Side-chain swaps in an antibody Fv against a helix-turn-helix regulator

The target is a helix-turn-helix transcriptional regulator from Spirosomataceae.

Target sequence: MTQLKLTRREQEVLRLIFKEMTTMQIAEELGIKVSTVETHRRNLFRKAGVRSSIGLVKEALRQGF

Starting Fv, numbered sequentially along each chain: VH: QVQLQQSGPRLVRPSQTLSLTCAISGDSVSSTDYAWNWIRQSPSRGLEWLGYTHLFGRWINDYAVSVKSRITVNPDTSRNQFTLQLNSVTPEDTALYYCARDGLSGYFDYWGQGTLVTVSS VL: QSALTQPASVSGSPGQSITISCTGTSSDIGDDNNVSWYQQHPDKAPKVLLYYVSKRASGVSSRFSGSKSGNTASLTISGLQAEDQADYHCSSYAGSDLLVFGGGTKLTVL

Folding the sequences together gives this model.
């Protein structure tokens, strides 16, 4: 697995996912649209090679996040 | 109360390395909620973001394209501070340098007092 | 050149409202870009006024308000006061996730 290279916004979204925030809560926290959060989540899933938030968290922890 | 206290030399010769330190009180350089930034200001270019360091899983750095080849920002967890190193300086690097804490989404809520660095022979 | 365009100067009289613009490309000021505004008095560090376009930082007067339309963010200062005389800077994340500032606006209160 290639080391995750995250944009600044992707780091912020991943951190809030670790805090167990929903997509709606993340959108409110960052002051952006829900659809924009969904785009970042999709990019995170693609970069991590996973299909779910559970998979994302597992892969991120494996990489030391 | 969070405070950022800057230190470092104010005169640097061309081709040398500019080094500045920002000491943090009231917070930790290791906080995963904040990034630790350097910003400079000059009459000709205004405010210019230079780069940051941030602990999230690992130490993450990002730098402005204009200085990317010459800059390093390092945390020092034992002293609760972070540093700027800018190599191979020229008079164009003369500026007022600030350190700043970066909250979520890139707004700077605490700033150091500023250090005017002159690059001259 | 600054990535974000601000007017070099703006002036107003006490009691008036003024607006300072900050314009970028869609990559600089778009749906995902957090726009912040800073006030800077002479010989002082900048102080955050607004973030997320329109949210006021703690302790900032409600005379300061912010908005965004298209690729232009705006800072409005109502009930202009002598102490509002300062430099004002906008910032945003650029399209490459880098942070950029506008060139700054000098506000003069006449």
């Amino acid at each position: 697995m290639t080391q995750l290279k995250l944009t600044r916004r992707e780091q912020e979204v991943l951190r809030l996912i670790f805090k167990e925030m929903t997509t709606m809560q993340i959108a409110e926290e960052l002051g952006i649209k829900v659809s924009t959060v969904e785009t970042h989540r999709r990019n995170l899933f693609r970069k991590a090679g996973v299909r779910s938030s559970i998979g994302l968290v597992k892969e991120a922890l494996r990489q030391g996040f | 109360q969070v405070q950022l206290q800057q230190s470092g030399p104010r005169l640097v010769r061309p081709s040398q390395t500019l080094s500045l330190t920002c000491a943090i009180s009231g917070d930790s350089v290791s906080s995963t909620d904040y990034a630790w930034n350097w910003i400079r200001q000059s009459p000709s270019r205004g405010l210019e973001w230079l780069g940051y360091t941030h602990l999230f899983g690992r130490w993450i750095n990002d730098y402005a394209v204009s200085v990317k080849s010459r800059i390093t920002v390092n945390p020092d967890t034992s002293r609760n501070q972070f540093t700027l190193q800018l190599n191979s300086v020229t008079p164009e690097d003369t500026a007022l340098y600030y350190c700043a804490r970066d909250g979520l989404s890139g707004y700077f809520d605490y700033w150091g007092q500023g250090t005017l660095v002159t690059v001259s022979s | 050149q600054s990535a974000l365009t601000q007017p070099a100067s703006v002036s107003g009289s006490p009691g008036q409202s003024i607006t300072i613009s900050c314009t970028g490309t869609s990559s600089d000021i778009g749906d995902d870009n957090n726009v912040s505004w800073y006030q800077q008095h002479p010989d002082k560090a900048p102080k955050v006024l607004l973030y997320y376009v329109s949210k006021r930082a703690s302790g900032v007067s409600s005379r300061f308000s912010g908005s965004k339309s298209g690729n232009t963010a705006s800072l409005t200062i109502s009930g202009l006061q002598a102490e509002d005389q300062a430099d004002y800077h906008c910032s945003s994340y650029a399209g490459s996730d880098l942070l950029v500032f506008g060139g700054g606006t000098k506000l003069t209160v006449l």

All structures and binding effects described here are computed predictions, not measurements.

Variant 1. VH R58H comes with VH G106R. In the starting design, Arg58 lies against target Gln3 and Phe65 and hydrogen-bonds to the Gln63 backbone, while Gly106 only grazes target Arg8. Predicted binding is essentially unchanged, so the start remains the current lead. His58 keeps the packing but loses the backbone bond, and Arg106 rests against Arg8, where charge repulsion may offset the added contact.

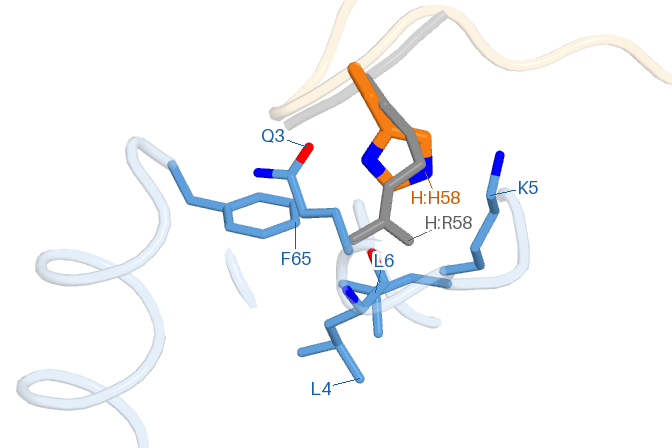
VH R58H near target Gln3, Leu4 and Phe65, with the old binder laid onto the new pose, the old side chain gray, the new one orange and target residues blue. Dashes in these pictures mark polar contacts in a single prediction; the description keeps to bonds found in a majority of the models.

Variant 2. VH R58H is now paired with VH I60S, replacing the arginine beside target Gln3, Gln63 and Phe65 and an isoleucine that leans on target Gln11. The modelled interaction gets stronger, and this becomes the current lead. His58 hydrogen-bonds to Gln3, and Ser60 to Gln11. A hydroxyl plausibly suits the glutamine amide better than a hydrocarbon does, although this comparison cannot separate the two swaps.

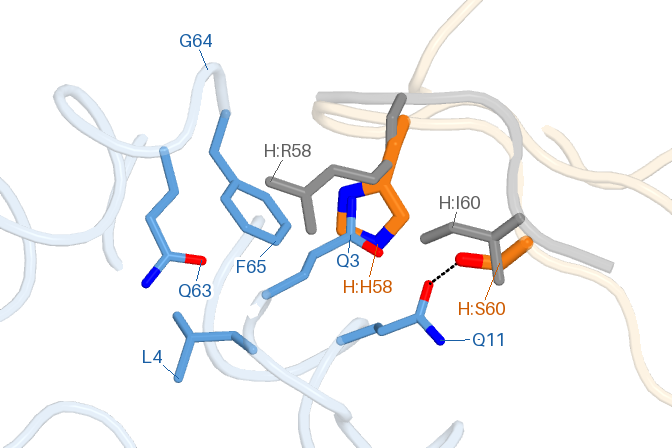
VH R58H and I60S with target Gln3, Gln11, Gln63 and Phe65.

Variant 3. VH S60R replaces the serine that hydrogen-bonds to target Gln11. The swap is predicted to weaken binding, so Ser60 stays. Arg60 touches Gln11 without bonding to it, while VH Tyr52 loses contact with target Arg8 and VH His58 with target Phe65. The long side chain probably disturbs its neighbours at a site better suited to a small polar group.

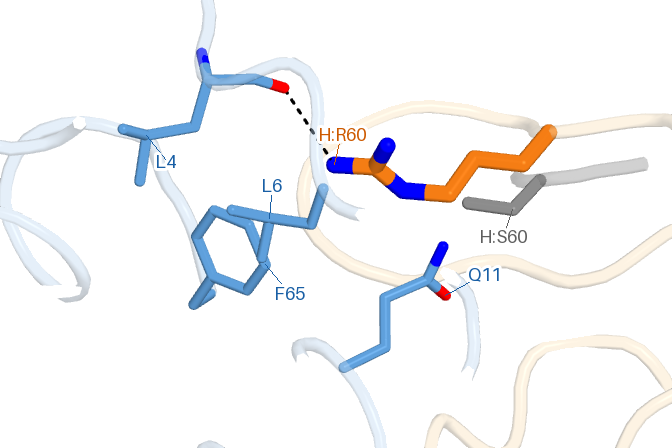
VH S60R among target Leu4, Leu6, Gln11 and Phe65.

Variant 4. VH D102E lengthens the CDR-H3 aspartate that forms a salt bridge with target Arg8. This is expected to hurt badly and is not kept. The Fv can no longer be placed reliably on the target. Since the charge is unchanged, the likely problem is geometry: one extra methylene may push the carboxylate out of position.

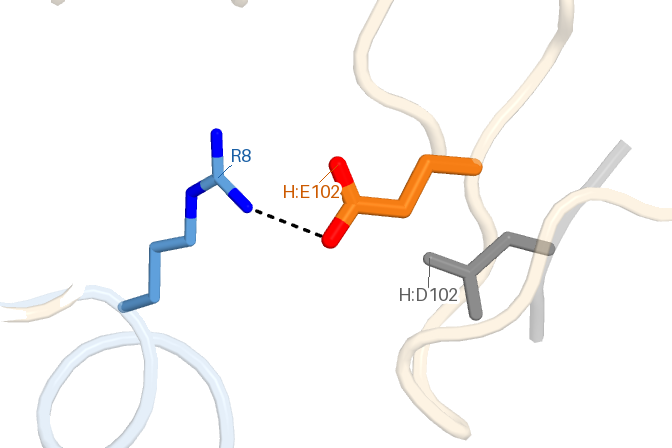
VH D102E beside target Arg8.

Variant 5. VH D33E, VH L104E and VL Y93E each introduce glutamate. Asp33 forms salt bridges with target Arg15 and Lys19, and Leu104 touches Arg15. Tyr93 lies against target Arg8, Arg9 and Glu12, hydrogen-bonding to the last. The modelled interaction gets much weaker, and the current lead stands. No dependable bound structure emerges. New negative charge near Glu12 could be unfavorable, but no single swap can be blamed.

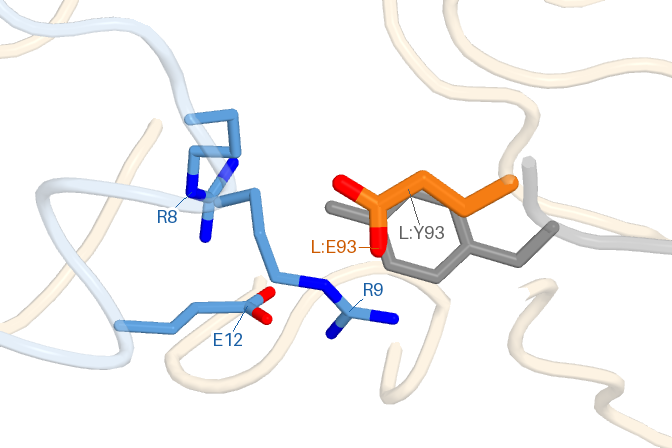
VL Y93E with target Arg8, Arg9 and Glu12.

Variant 6. VH G57S adds a side chain where glycine skims target Gly64 and Phe65, and VL Y93N removes the ring beside target Arg8, Arg9 and Glu12. The pair is predicted to weaken binding sharply and is dropped. The complex is too uncertain to show new contacts. Glycine allows tight turns and close approaches that serine may not, though losing the ring could also matter.

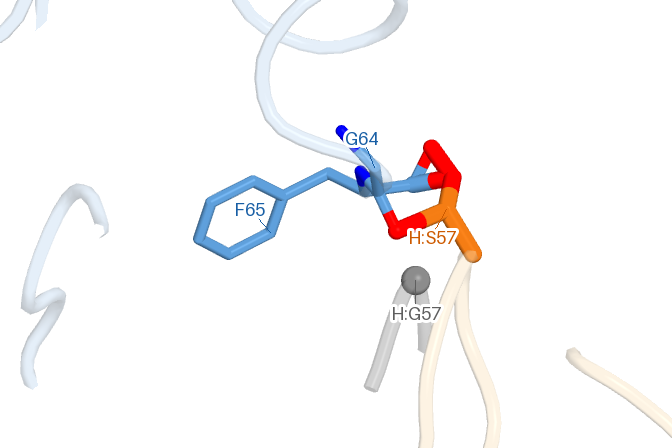
VH G57S beside target Gly64 and Phe65.

Variant 7. The swaps are VH G57W, VH L104Q and VL D32Q. Gly57 sits by target Gly64 and Phe65, and Leu104 by target Arg15. Asp32 touches target Ile32 and makes hydrogen bonds with Arg9, Thr36 and the Lys33 backbone. Together the swaps are expected to hurt severely, and none is retained. With no trustworthy model of the complex, crowding by tryptophan is only one possible cause.

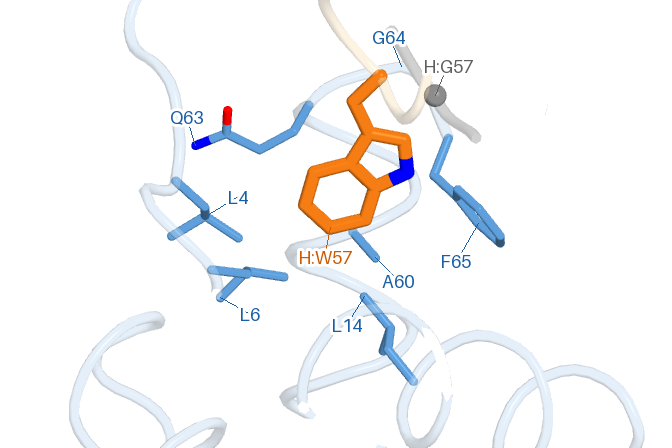
VH G57W amid target Leu4, Leu14, Gln63, Gly64 and Phe65.

Variant 8. VH H58R restores arginine where histidine contacts target Phe65 and hydrogen-bonds to Gln3. It is predicted to strengthen binding and gives the new current lead. Arg58 keeps both packing partners and bonds to the backbones of target Leu4 and Gln63, probably because its long, donor-rich side chain reaches carbonyls that histidine cannot. The design now differs from the start only by VH I60S, which isolates that swap as a predicted gain.

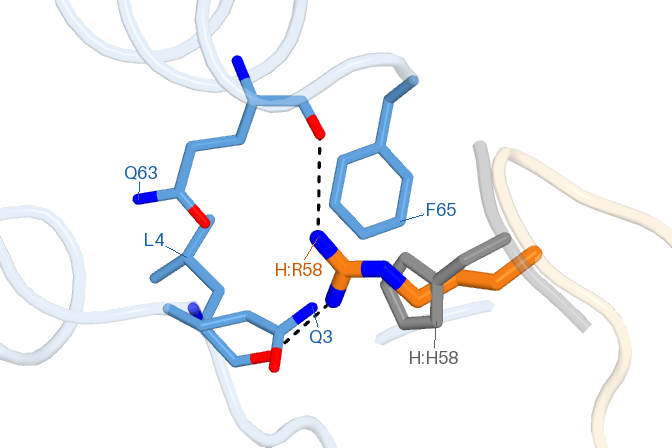
VH H58R with target Gln3, Leu4, Gln63 and Phe65.

Variant 9. VH G57W and VH D102W replace the glycine near target Gly64 and Phe65 and the aspartate paired with target Arg8. The modelled interaction gets far weaker, so both are discarded. The binding orientation is unresolved, but tryptophan cannot form the salt bridge, and either site may lack room for it.

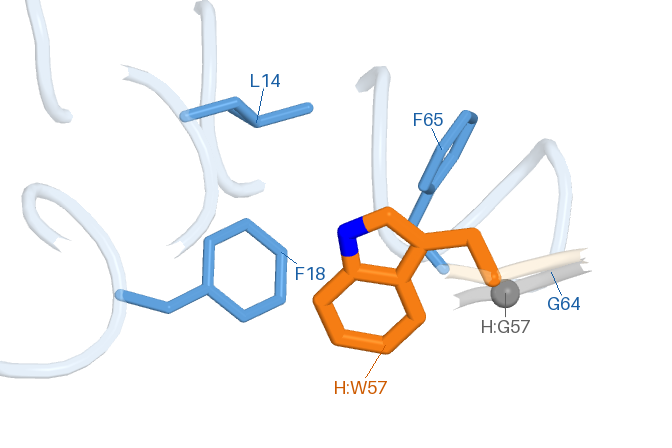
VH G57W, laid onto the earlier design's pose, with target Leu14, Phe18, Gly64 and Phe65.

Variant 10. VH D33E and VH R58H join VL Y93L. Asp33 pairs with target Arg15 and Lys19, Arg58 bonds to the target backbone at Leu4 and Gln63, and Tyr93 both contacts and hydrogen-bonds to target Arg8. The combination is expected to hurt greatly, leaving the current lead in place. No reliable complex results; disturbing three polar attachment points at once may be more than the interface tolerates.

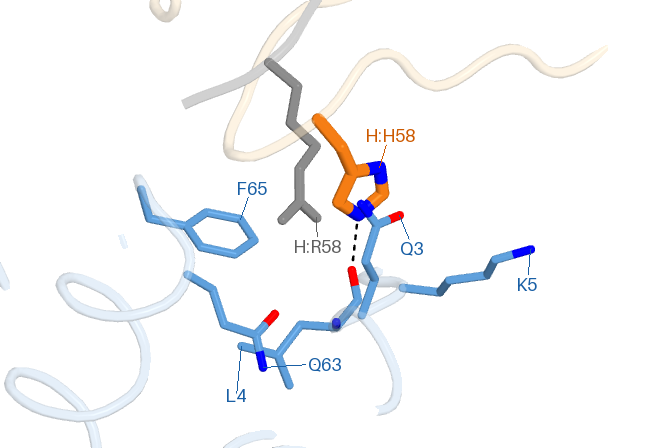
VH R58H near target Gln3, Leu4, Gln63 and Phe65.

Variant 11. VH D33E and VL Y93L return with VH G106R. Asp33 again starts paired with target Arg15 and Lys19, and Tyr93 with target Arg8, while Gly106 has no consistent partner. The modelled interaction gets stronger, and all three swaps enter the current lead. Glu33 only brushes Arg15 and Leu93 makes no lasting contact, but Arg106 lies along Arg8 and forms a salt bridge with target Glu12. VH His54 and Phe56 also gain contacts with target Gln11. The new bridge may outweigh repulsion from target Arg8 and Arg9. Arg106 lacks it in variant 1, so removing Tyr93 perhaps opens access to Glu12, though no variant tests this alone.

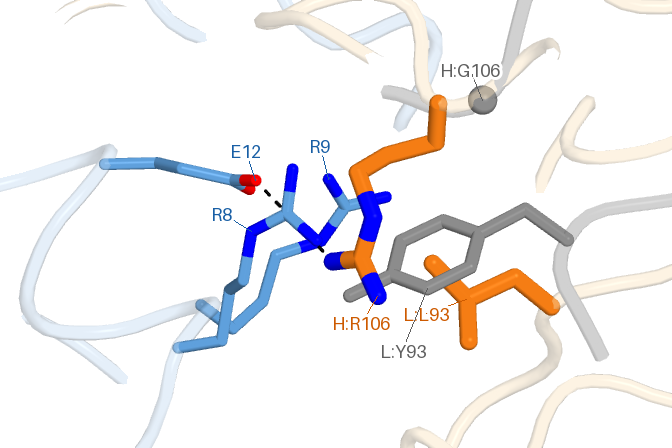
VL Y93L and VH G106R around target Arg8, Arg9 and Glu12.

Variant 12. VH F56M accompanies VL D32Y. Phe56 nestles among target Gln11, Leu14, Arg15, Phe18 and Phe65, and Asp32 hydrogen-bonds to target Thr36 and the Lys33 backbone. These swaps are predicted to weaken binding greatly and are set aside. New contacts cannot be assigned with confidence. Flexible methionine may fill the largely hydrophobic patch less well than a flat ring, and tyrosine may be too large for the aspartate's site.

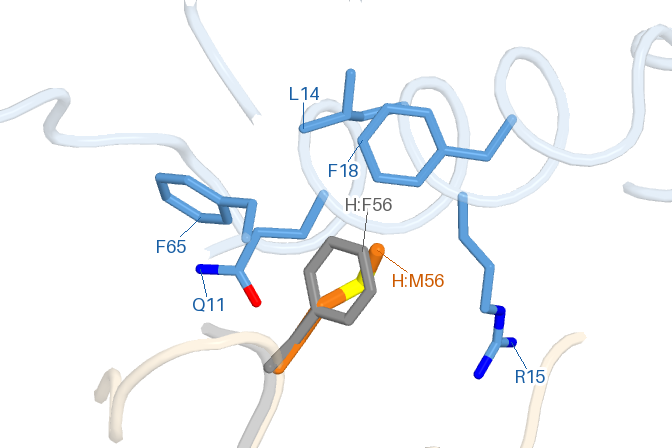
VH F56M among target Gln11, Leu14, Arg15, Phe18 and Phe65.

Variant 13. VH R58T shortens the arginine bonded to the backbones of target Leu4 and Gln63, and VL D97L replaces an aspartate in light contact with target Thr7, Arg8 and Arg9. The modelled interaction gets much weaker, and neither swap stays. Leu97 settles against Arg9, but Thr58 scarcely reaches target Gln3 and Phe65 and makes neither backbone bond. VH Phe56 also loses target Phe18. As with histidine, insufficient reach at position 58 is a likely contributor.

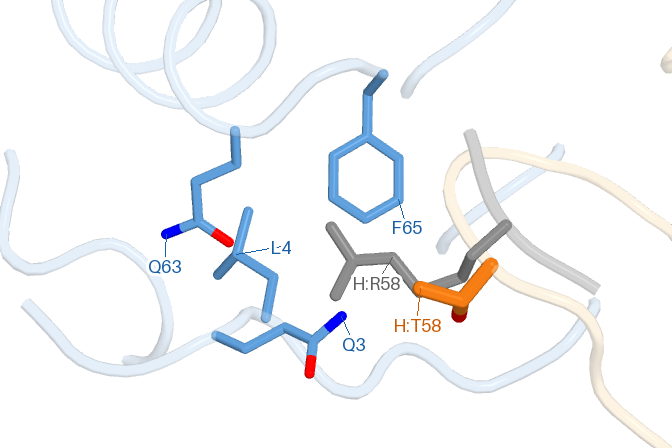
VH R58T with target Gln3, Leu4, Gln63 and Phe65.

Variant 14. VH L104I is combined with VL D32N. Leu104 now lies against target Glu12, Leu16, Glu29 and Leu30, while Asp32 bonds to target Thr36 and the Lys33 backbone. The pair is expected to hurt and is not adopted. Ile104 retains only Leu16 and Leu30, and Asn32 loses the hydrogen bonds, just grazing target Gly31 and Ile32. Branching nearer the backbone and neutralizing the carboxylate may each spoil the fit.

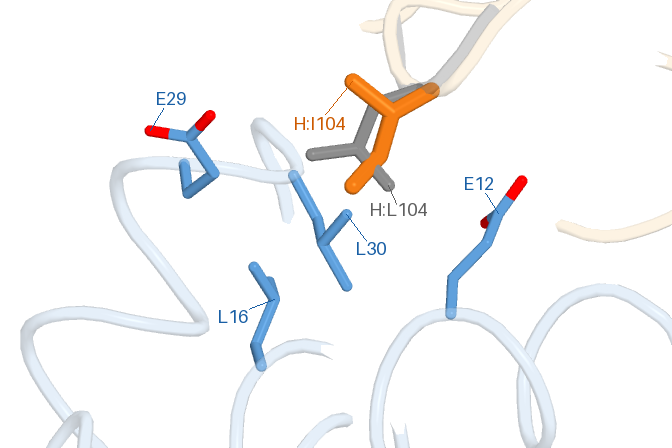
VH L104I beside target Glu12, Leu16, Glu29 and Leu30.

Variant 15. VH E33D shortens the glutamate that brushes target Arg15, and VH L104P replaces the leucine spanning target Glu12, Leu16, Glu29 and Leu30. Binding is predicted to weaken substantially, so the current lead holds. Asp33 does not recover its earlier salt bridges, Pro104 makes only glancing contacts, and VH Arg106 loses its bridge to Glu12. Proline probably both reduces packing and distorts CDR-H3, although its effect is not isolated.

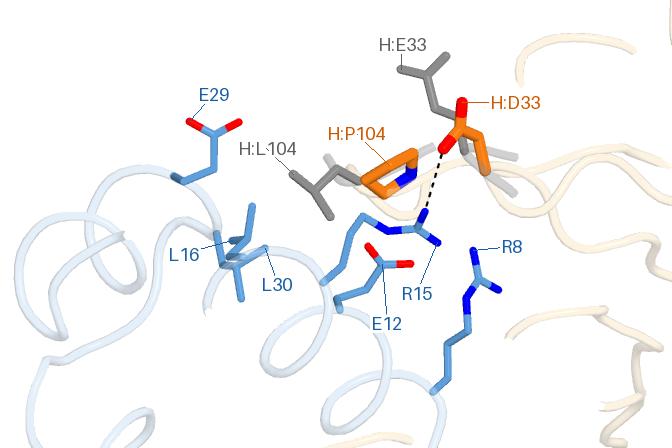
VH L104P and E33D with target Glu12, Arg15, Leu16, Glu29 and Leu30.

Variant 16. VH A35V enlarges an alanine that just reaches target Arg8, and VL N34V replaces an asparagine hydrogen-bonded to target Arg9. The swaps are expected to help, and both are carried forward. Val35 rests against Arg8, while Val34 gives up the hydrogen bond and lightly touches target Arg9, Leu30, Gly31 and Ile32. VL Asp31 regains a salt bridge with target Lys33. Closer packing and that bridge plausibly repay the lost bond, but the credit cannot be divided.

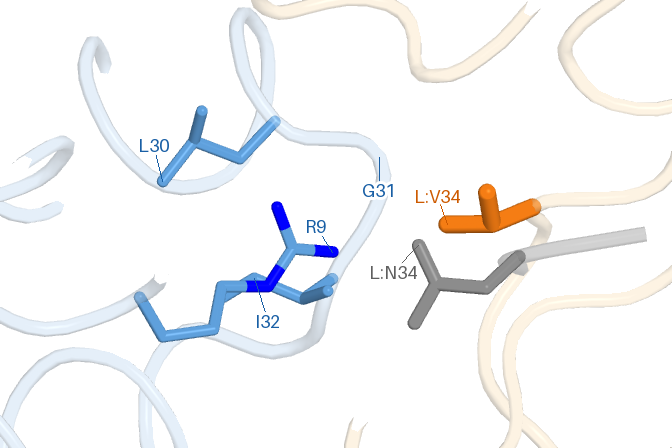
VL N34V near target Arg9, Leu30, Gly31 and Ile32.

Variant 16 is the best design overall, with a confidently modelled interface and much stronger predicted binding than the start. It carries VH D33E, A35V, I60S and G106R, and VL N34V and Y93L.

Final sequence: VH: QVQLQQSGPRLVRPSQTLSLTCAISGDSVSSTEYVWNWIRQSPSRGLEWLGYTHLFGRWSNDYAVSVKSRITVNPDTSRNQFTLQLNSVTPEDTALYYCARDGLSRYFDYWGQGTLVTVSS VL: QSALTQPASVSGSPGQSITISCTGTSSDIGDDNVVSWYQQHPDKAPKVLLYYVSKRASGVSSRFSGSKSGNTASLTISGLQAEDQADYHCSSLAGSDLLVFGGGTKLTVL

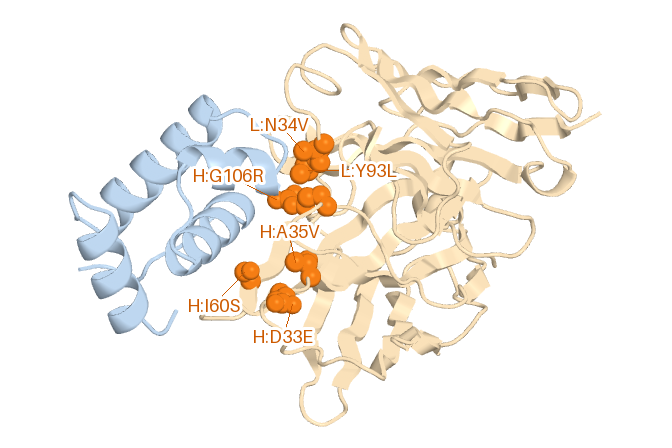
The whole final complex, with the target pale blue, the binder pale orange and side chains that differ from the start as orange spheres.

The predictions favor a closely fitted surround for target Arg8: a short acid at VH 102, with VH Val35 and Tyr52 alongside. Arginine at VH 106 appears useful when it can also reach target Glu12. At VH 104, leucine is the preferred shape against target Glu12 and Leu30, though its replacements all come with other swaps.

In CDR-H2, they favor a long hydrogen-bond donor, arginine, at VH 58 for the target backbone at Leu4 and Gln63, and a small polar serine at VH 60 for target Gln11. Evidence from combined swaps also supports an aromatic ring at VH 56 against target Leu14, Phe18 and Phe65, and glycine at VH 57. On the light-chain side, the favored design keeps VL Asp31 and Asp32 by target Lys33, and VL Tyr52 along target Glu29 to Gly31.

The predictions argue against lengthening VH Asp102, shortening VH Arg58 or placing arginine at VH 60, and less directly against bulk at VH 57, proline at VH 104 or replacing VL Asp32. Even a swap that preserves charge can be costly here, whereas the polar contacts at VH 33, VL 34 and VL 93 can be given up when accompanying swaps supply others.